The target is an ABM domain-containing protein from Pseudomonadota, with this sequence: MFTTLAEVEIGDLGQFLSIFATDGRMKREAHGSLGAEVLSAVDGPDRVMVLIDWRDEDAYNAFLADPSVPPTMARGGAKGRPRFTPMKRAGRFAA

Our starting binder is a nanobody, numbered sequentially along its chain: QVQLQESGGGLVQPGGSLRLSCAASGFTINDYWMYWVRQAPEKGLEWVSTIKPGKNKTYYKDSVKGRFTVSRDNAKNTLYLQMNSLKPEDAAQYYCAKSLEPDTDGYVDFDEDIYRGQGTQVTVSS

Modelled complex:
Amino acid sequence: MFTTLAEVEIGDLGQFLSIFATDGRMKREAHGSLGAEVLSAVDGPDRVMVLIDWRDEDAYNAFLADPSVPPTMARGGAKGRPRFTPMKRAGRFAA
Amino acid sequence: QVQLQESGGGLVQPGGSLRLSCAASGFTINDYWMYWVRQAPEKGLEWVSTIKPGKNKTYYKDSVKGRFTVSRDNAKNTLYLQMNSLKPEDAAQYYCAKSLEPDTDGYVDFDEDIYRGQGTQVTVSS
Repeated sequence: MFTTLAEVEIGDLGQFLSIFATDGRMKREAHGSLGAEVLSAVDGPDRVMVLIDWRDEDAYNAFLADPSVPPTMARGGAKGRPRFTPMKRAGRFAA
Repeated sequence: QVQLQESGGGLVQPGGSLRLSCAASGFTINDYWMYWVRQAPEKGLEWVSTIKPGKNKTYYKDSVKGRFTVSRDNAKNTLYLQMNSLKPEDAAQYYCAKSLEPDTDGYVDFDEDIYRGQGTQVTVSS
């Protein structure tokens, strides 16, 4: 399992989530995504942070090399290229 | 003047092979992200493969992985797609494409940030 954090400016959260859950899901599934979580700051709704779990690093790299992915993100109102950062899931804790 | 000229398409039987060529002029292909994309009738453009500038790192759509091989010959400034074990679903117009900028990190939008040739037709029939 390989995890990335994606950060990008967006025009509208509703538009982003609508495409993320439809055409965006199809692209992630085609590249072996295991799931994703979307976060947006309460007082900054023009930017999202997305944690994405991939089957492996090769799946993630293929996703980045697929030029059909950026136009899908653009339909969701993404403004420019997301910044992708490899991440380790260091822990999940009860309260 | 940038030009991409695809060739090598044709009619083959299922299980057959073709090698597509893309002769490039006006730029050095090794400096750019290069792609093969395809379009079947009544369908949108579909990504097939990518080769990274400067290195022979390659990426493939899952359904063609193991059957198709992208490569380049820098001396001839030519991109190739070797297609083996062809299936009816591989029938399409195939296009060679390049990124508009040489120093991208690979995040290229094929609707806005690529240049593509006129394509070559691949037909697979039993």

Every structure and binding effect here is computed, and none is measured.

In our first candidate, the binder is changed by Y59N, and what follows is a large predicted loss of binding. Tyr59, in CDR2, lies against the target's helical residues Asn61, Ala62 and Ala65. With asparagine, no reliable binding pose emerges. A short polar side chain probably cannot cover those alanines as a ring does.

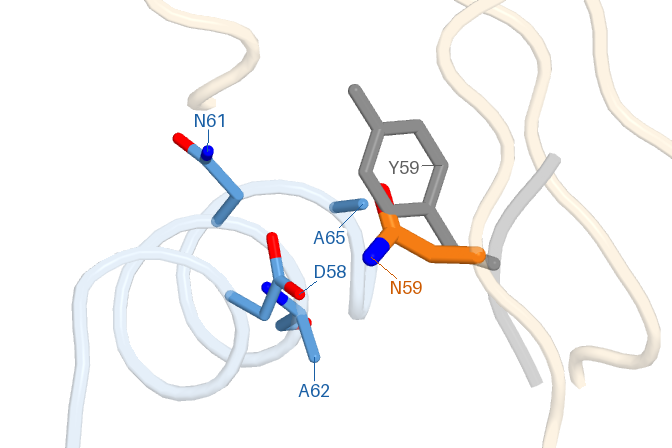
Y59N, with the old side chain in gray, the new one in orange, and target residues Asp58, Asn61, Ala62 and Ala65 in blue. Throughout, dashed lines are the polar contacts of just the one model drawn; a bond that most other predictions lack is treated as absent in the text.

The T50Y variant shows greatly reduced binding in the prediction. Thr50, also in CDR2, touches the target's Ala65 and hydrogen bonds to its backbone. With tyrosine, the binder cannot be placed with confidence. Both side chains carry a hydroxyl, but tyrosine holds it much farther out, so it likely gives up the bond and crowds the site.

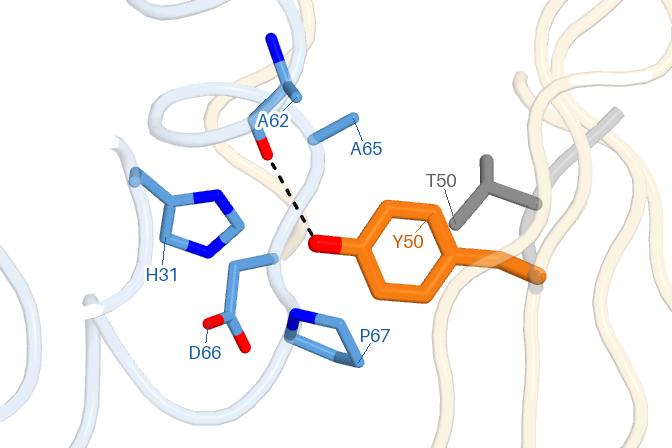
T50Y beside the target's His31, Ala62, Ala65, Asp66 and Pro67.

F110Y, in CDR3, is predicted to make a better binder than the running best. Either ring contacts the target's Pro67, Ser68 and Pro71, and the backbone hydrogen bond to Pro67 stays. Elsewhere, the binder's Lys57 gains a salt bridge to the target's Asp58. That may contribute, though the local contacts do not explain the gain. We carry Tyr110 forward.

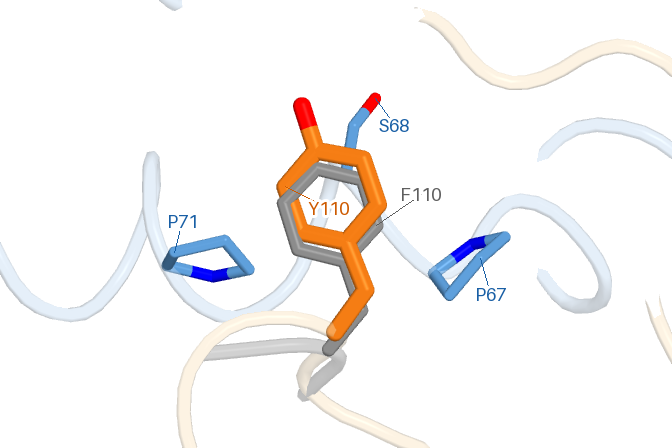
F110Y beside the target's Pro67, Ser68 and Pro71.

Now the binder is changed by Y107Q, and the computed result is severe impairment. Tyr107, in CDR3, rests against the target's Pro70, Met73, Arg81 and Pro82, whereas glutamine leaves the pose uncertain. Prolines and methionine offer a largely nonpolar surface, which presumably suits an aromatic ring better than a flexible amide.

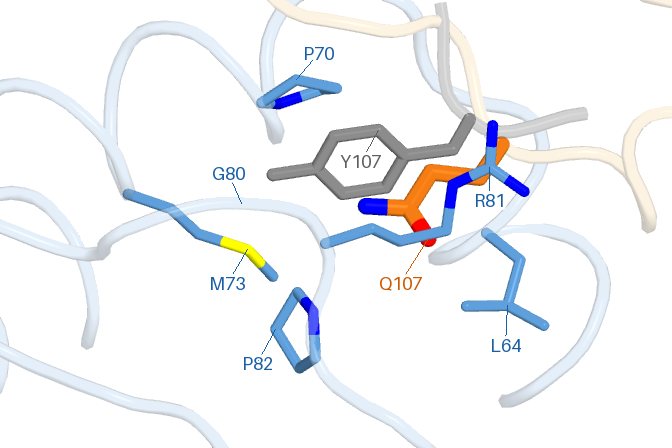
Y107Q among target residues including Pro70, Met73, Arg81 and Pro82.

The Y110D variant shows far weaker predicted binding. It removes the ring that meets the target's Pro67, Ser68 and Pro71, and no dependable pose remains. Aspartate could in principle make the same backbone hydrogen bond, so the likelier trouble is its charge, which is costly to bury against proline.

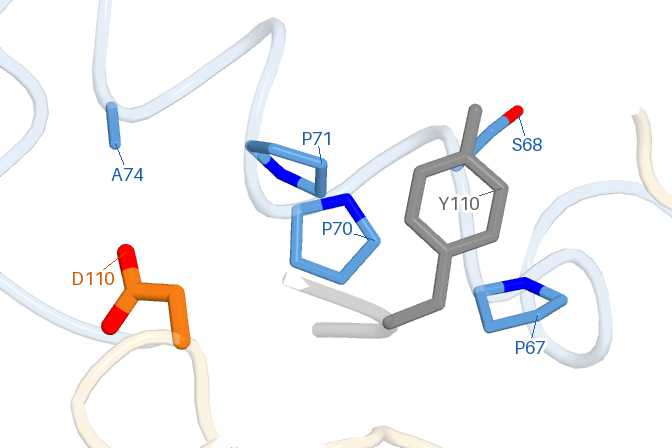
Y110D, laid onto the earlier design's pose, near target residues including Pro67, Ser68 and Pro71.

D109L, one position back in CDR3, is expected to make a much poorer binder than the running best. Asp109 sits against the target's Pro70 and Pro71. You might think leucine would suit prolines, yet this candidate has no convincing pose. Perhaps aspartate helps shape the loop, or suits a partly exposed spot.

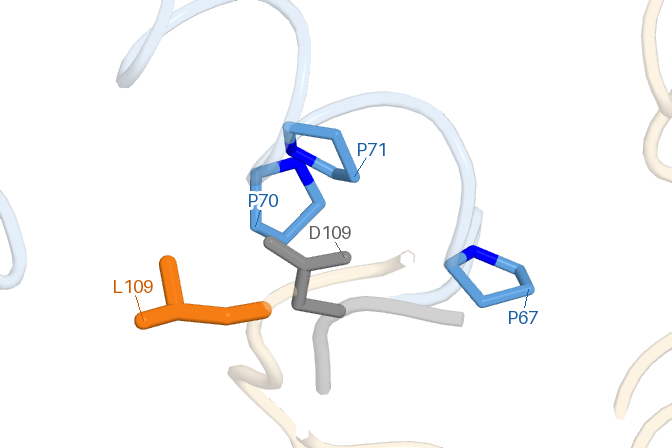
D109L beside the target's Pro67, Pro70 and Pro71.

With the swap Y59K, modelled binding falls sharply. Tyrosine's contacts with the target's Asn61, Ala62 and Ala65 give way to an uncertain pose. The target has acidic residues nearby, but any attraction to lysine apparently cannot replace a broad ring lying on the helix.

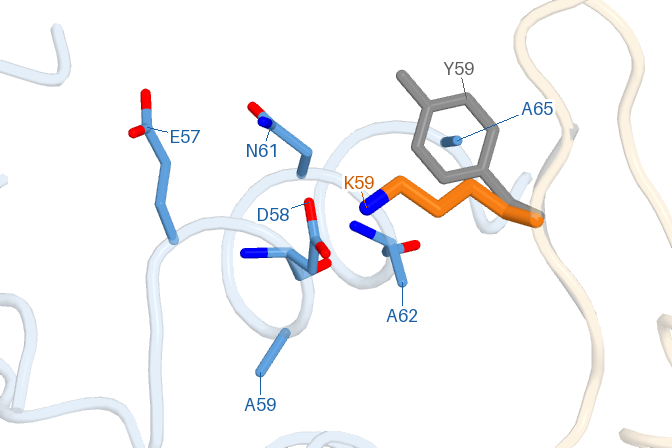
Y59K, laid onto the earlier design's pose, near target residues including Glu57, Asp58, Asn61, Ala62 and Ala65.

The Y107T variant shows greatly reduced computed binding. Where tyrosine spans the target's Pro70, Met73, Arg81 and Pro82, threonine yields no trustworthy placement. It is short and branches close to the backbone, so it probably cannot reach across this patch.

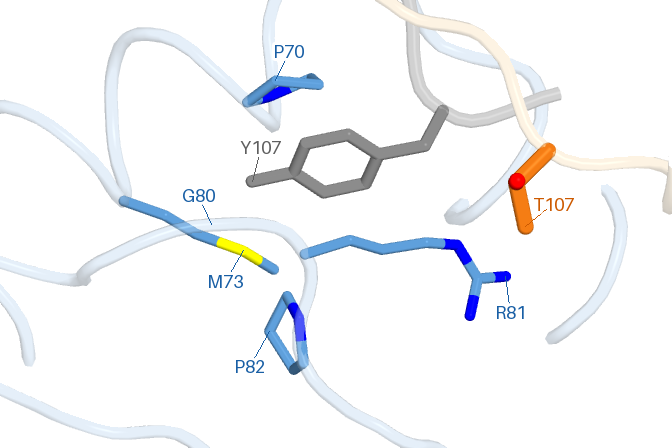
Y107T, laid onto the earlier design's pose, with the target's Pro70, Met73, Gly80, Arg81 and Pro82.

Y107W is predicted to make a better binder than the running best. Tryptophan keeps the contacts with the target's Pro70, Met73, Arg81 and Pro82, and adds Leu64, Val69 and Phe84. Notice that the additions are all hydrophobic. The larger ring system seems to fill a pocket that tyrosine only partly occupies, which also fits the losses with glutamine and threonine. Trp107 joins Tyr110 in the running best.

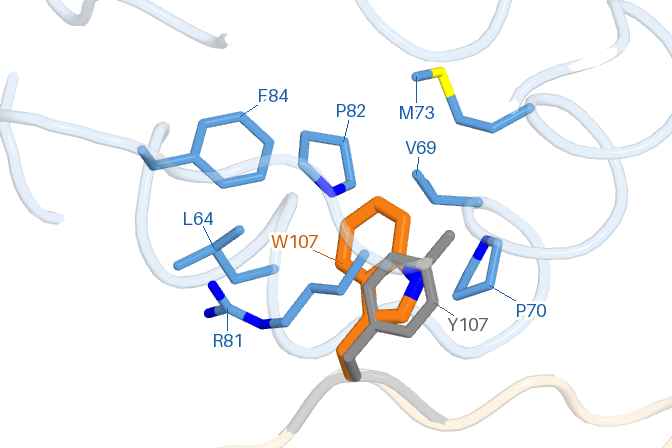
Y107W among the target's Leu64, Val69, Pro70, Met73, Arg81, Pro82 and Phe84.

Next the binder is changed by V108T, and predicted binding suffers badly. Val108, in CDR3, only grazes the target's Pro67 and Pro70. Threonine makes no lasting contact, and the pose shifts. The binder's Asp62 gains a salt bridge to the target's Arg55, Trp107 hydrogen bonds to the backbone of the target's Leu64, and Tyr110 reaches the target's Pro70.

Against that, the binder's Lys57 loses its salt bridge to the target's Asp58, and Asp109 leaves the target's Pro70 and Pro71. Valine may support the loop in a way that similarly sized but polar threonine cannot. New contacts, we see, need not add up to a better design.

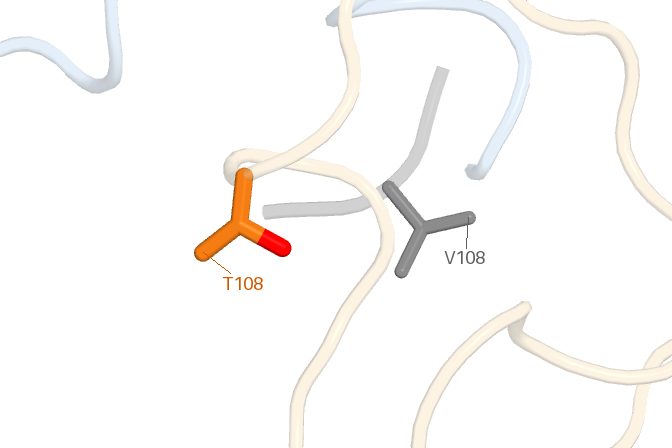
V108T, with the old binder laid onto the new pose and no target residue close enough to draw.

The D109A variant shows much weaker binding in the prediction. Alanine still touches the target's Pro71 but loses Pro70. The binder's Tyr110 also comes away from Pro71, and its Lys57 loses the salt bridge. Since both leucine and alanine fare badly here, aspartate's polarity or charge may help hold CDR3 in position.

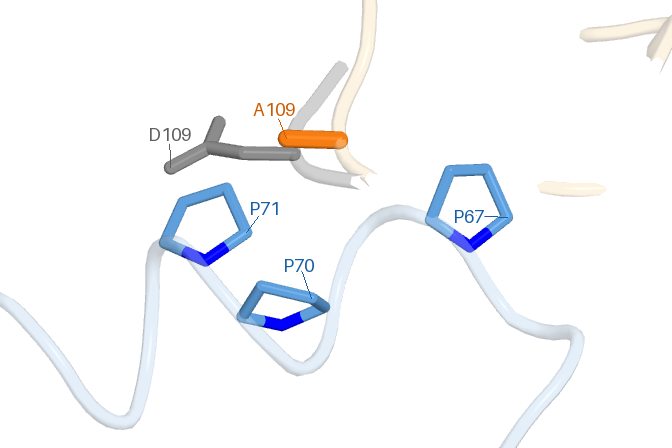
D109A beside the target's Pro67, Pro70 and Pro71.

Y110I is expected to make a better binder than the running best. Isoleucine keeps the contact and backbone hydrogen bond with the target's Pro67, while giving up Ser68 and Pro71. Meanwhile, the binder's Trp107 gains a backbone-to-backbone hydrogen bond with the target's Leu64. A compact hydrophobic side chain may let the loop settle more favorably, even though it touches less of the target itself. We carry Ile110 forward with Trp107.

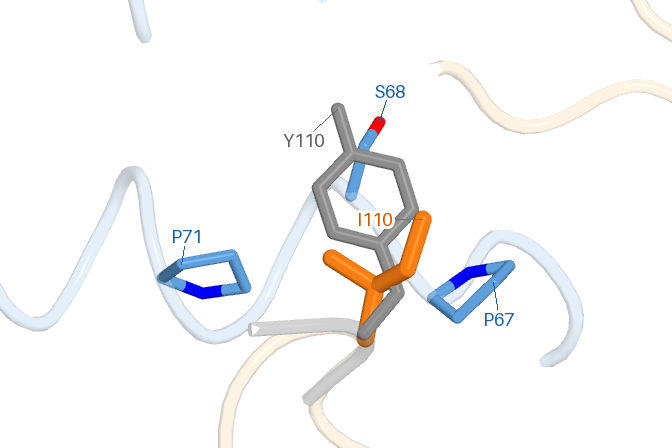
Y110I beside the target's Pro67, Ser68 and Pro71.

The binder is now changed by W107V, and the computed effect is a steep drop in binding. Of tryptophan's whole pocket, valine reaches only the target's Arg81, and the backbone bond to Leu64 disappears. The binder's Trp33, in CDR1, also loses a contact with the target's Ala65. The binder's Ile110 and Asp111 pick up the target's Ser68 and Pro71, respectively, but that seems poor compensation for a vacated pocket.

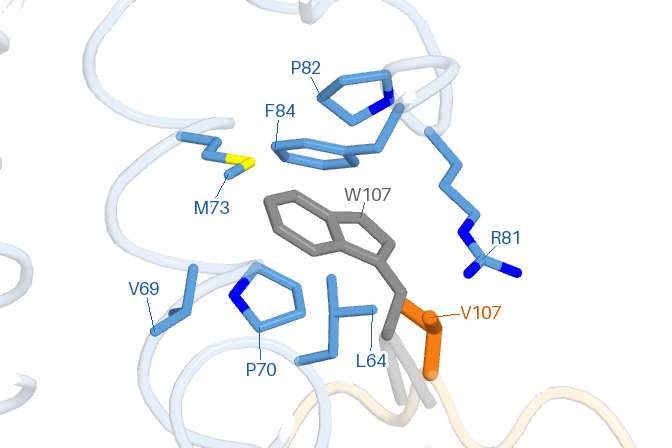
W107V among the target's Leu64, Val69, Pro70, Met73, Arg81, Pro82 and Phe84.

The Y59L variant shows reduced predicted binding. Like tyrosine, leucine meets the target's Asn61, Ala62 and Ala65. The binder even adds contacts, from Trp47 to the target's Ala62 and from Ile110 to its Ser68, plus a salt bridge from Asp62 to its Arg55. But Trp33 leaves the target's Ala65, and Trp107 loses its backbone bond. Leucine plausibly supplies some of the ring's nonpolar surface without seating the binder in quite the same way.

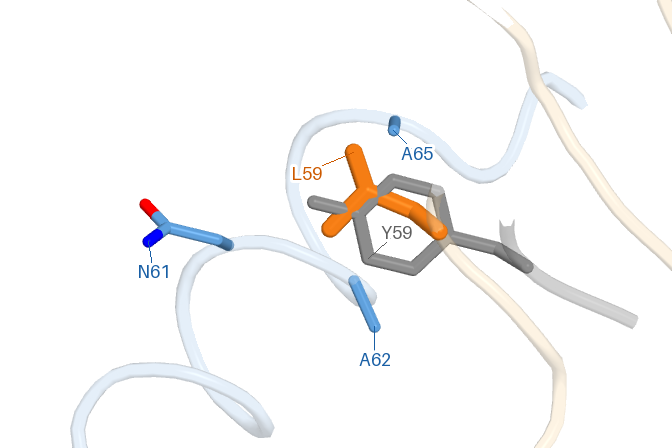
Y59L beside the target's Asn61, Ala62 and Ala65.

D105Y, in CDR3, is predicted to be about on par with the running best. In the starting design, Asp105 forms a salt bridge with the target's Arg81, but by now it only brushes that residue and Leu64. Tyrosine lies against Arg81 with no clear benefit, which suggests that little depends on this side chain. We keep Asp105.

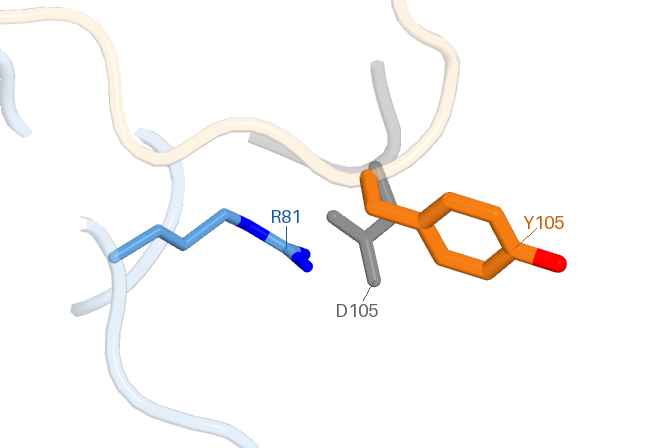
D105Y beside the target's Arg81.

With the swap S99T, modelled binding weakens. Neither serine nor threonine at this CDR3 position keeps contact with the target, yet Trp33 loses the target's Ala65, Asp109 loses its Pro70, and Trp107 loses the backbone bond to its Leu64. The effect is presumably indirect, with the extra methyl group nudging the base of the loop.

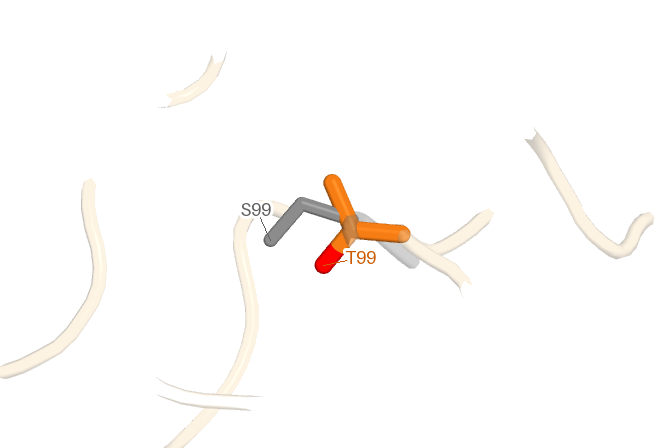
S99T, with no target residue close enough to draw.

The G106W variant shows reduced computed binding. Gly106, in CDR3, scarcely meets the target's Leu64 and Arg81, while tryptophan presses against both and against Phe84. However, the neighboring Trp107 loses Phe84 and its backbone bond to Leu64, and Trp33 comes off the target's Ala65. The adjacent tryptophans may compete for one pocket, or the loop may need glycine's backbone freedom.

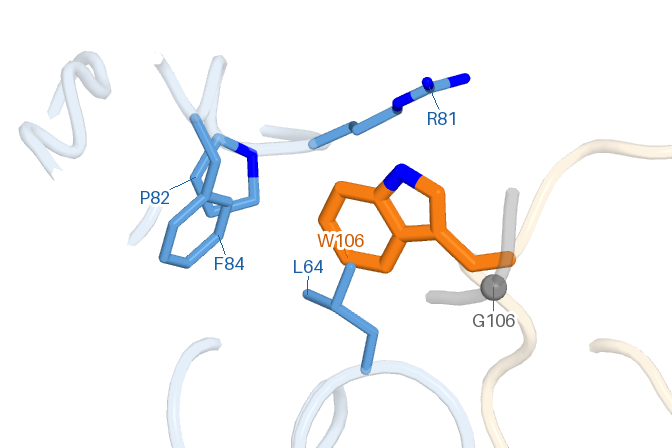
G106W among the target's Leu64, Arg81, Pro82 and Phe84.

Y59R is expected to make a far poorer binder than the running best. Arginine still contacts the target's Asn61, Ala62 and Ala65, and the binder's Trp47 gains Ala65. But the binder loses the Trp33 contact, the Lys57 salt bridge and the Trp107 backbone bond. Taken with asparagine, lysine and the milder loss with leucine, this suggests that the patch prefers an uncharged side chain with a broad nonpolar face.

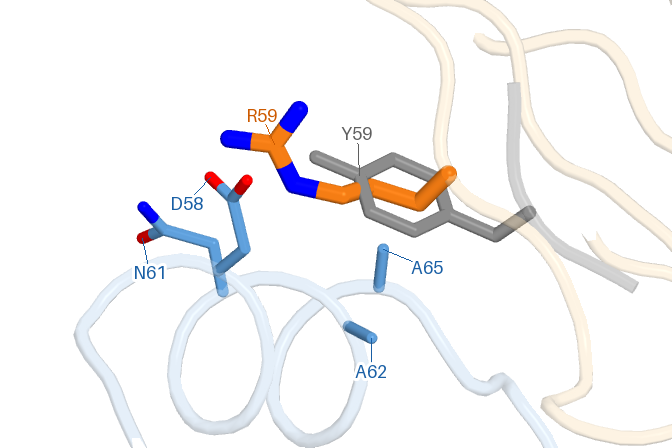
Y59R beside the target's Asp58, Asn61, Ala62 and Ala65.

Our best design overall therefore differs from the start by Y107W and F110I. It is predicted to bind far better than the start, and its interface is modelled with confidence. Here is its sequence: QVQLQESGGGLVQPGGSLRLSCAASGFTINDYWMYWVRQAPEKGLEWVSTIKPGKNKTYYKDSVKGRFTVSRDNAKNTLYLQMNSLKPEDAAQYYCAKSLEPDTDGWVDIDEDIYRGQGTQVTVSS

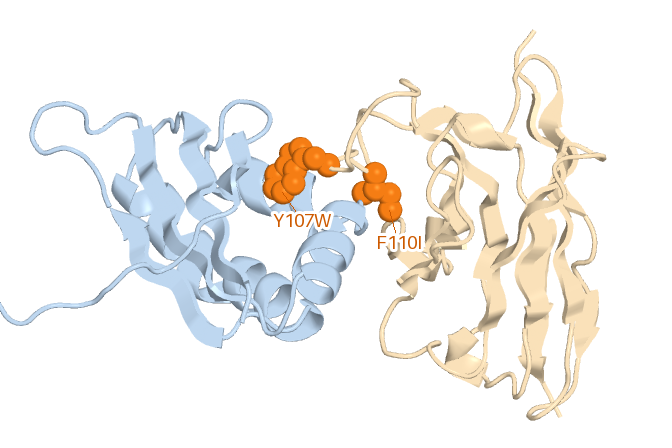
The whole final complex, with the target in pale blue, the binder in pale orange, and the side chains from Y107W and F110I as orange spheres.

So what does this target want from a binder? The predictions favor a large aromatic side chain at binder position 107, with tryptophan the best of those tried, filling the pocket formed by the target's Leu64, Val69, Pro70, Met73, Arg81, Pro82 and Phe84. At binder position 110, they favor a hydrophobic side chain against the target's Pro67, with the backbone hydrogen bond intact. Rings serve there, but isoleucine does better. Next door, they favor keeping Asp109 against the target's Pro70 and Pro71.

In CDR2, they favor the flat ring of Tyr59 across the target's Asn61, Ala62 and Ala65, and the small Thr50 bonding to the backbone of Ala65. Around these, Lys57 pairs with the target's Asp58, Trp33 meets its Ala65, Tyr35 its Pro67, and the framework's Trp47 its His31, Asp66 and Pro67, though no candidate tests those binder positions directly.

What the predictions disfavor in the binder is a small or nonaromatic residue at 107, a charged or short polar one at 59, aspartate at 110, a nonpolar replacement at 109, and bulk at 50 or 106. They also favor leaving Ser99 and Val108 alone, since residues that hardly meet the target may still position the ones that do.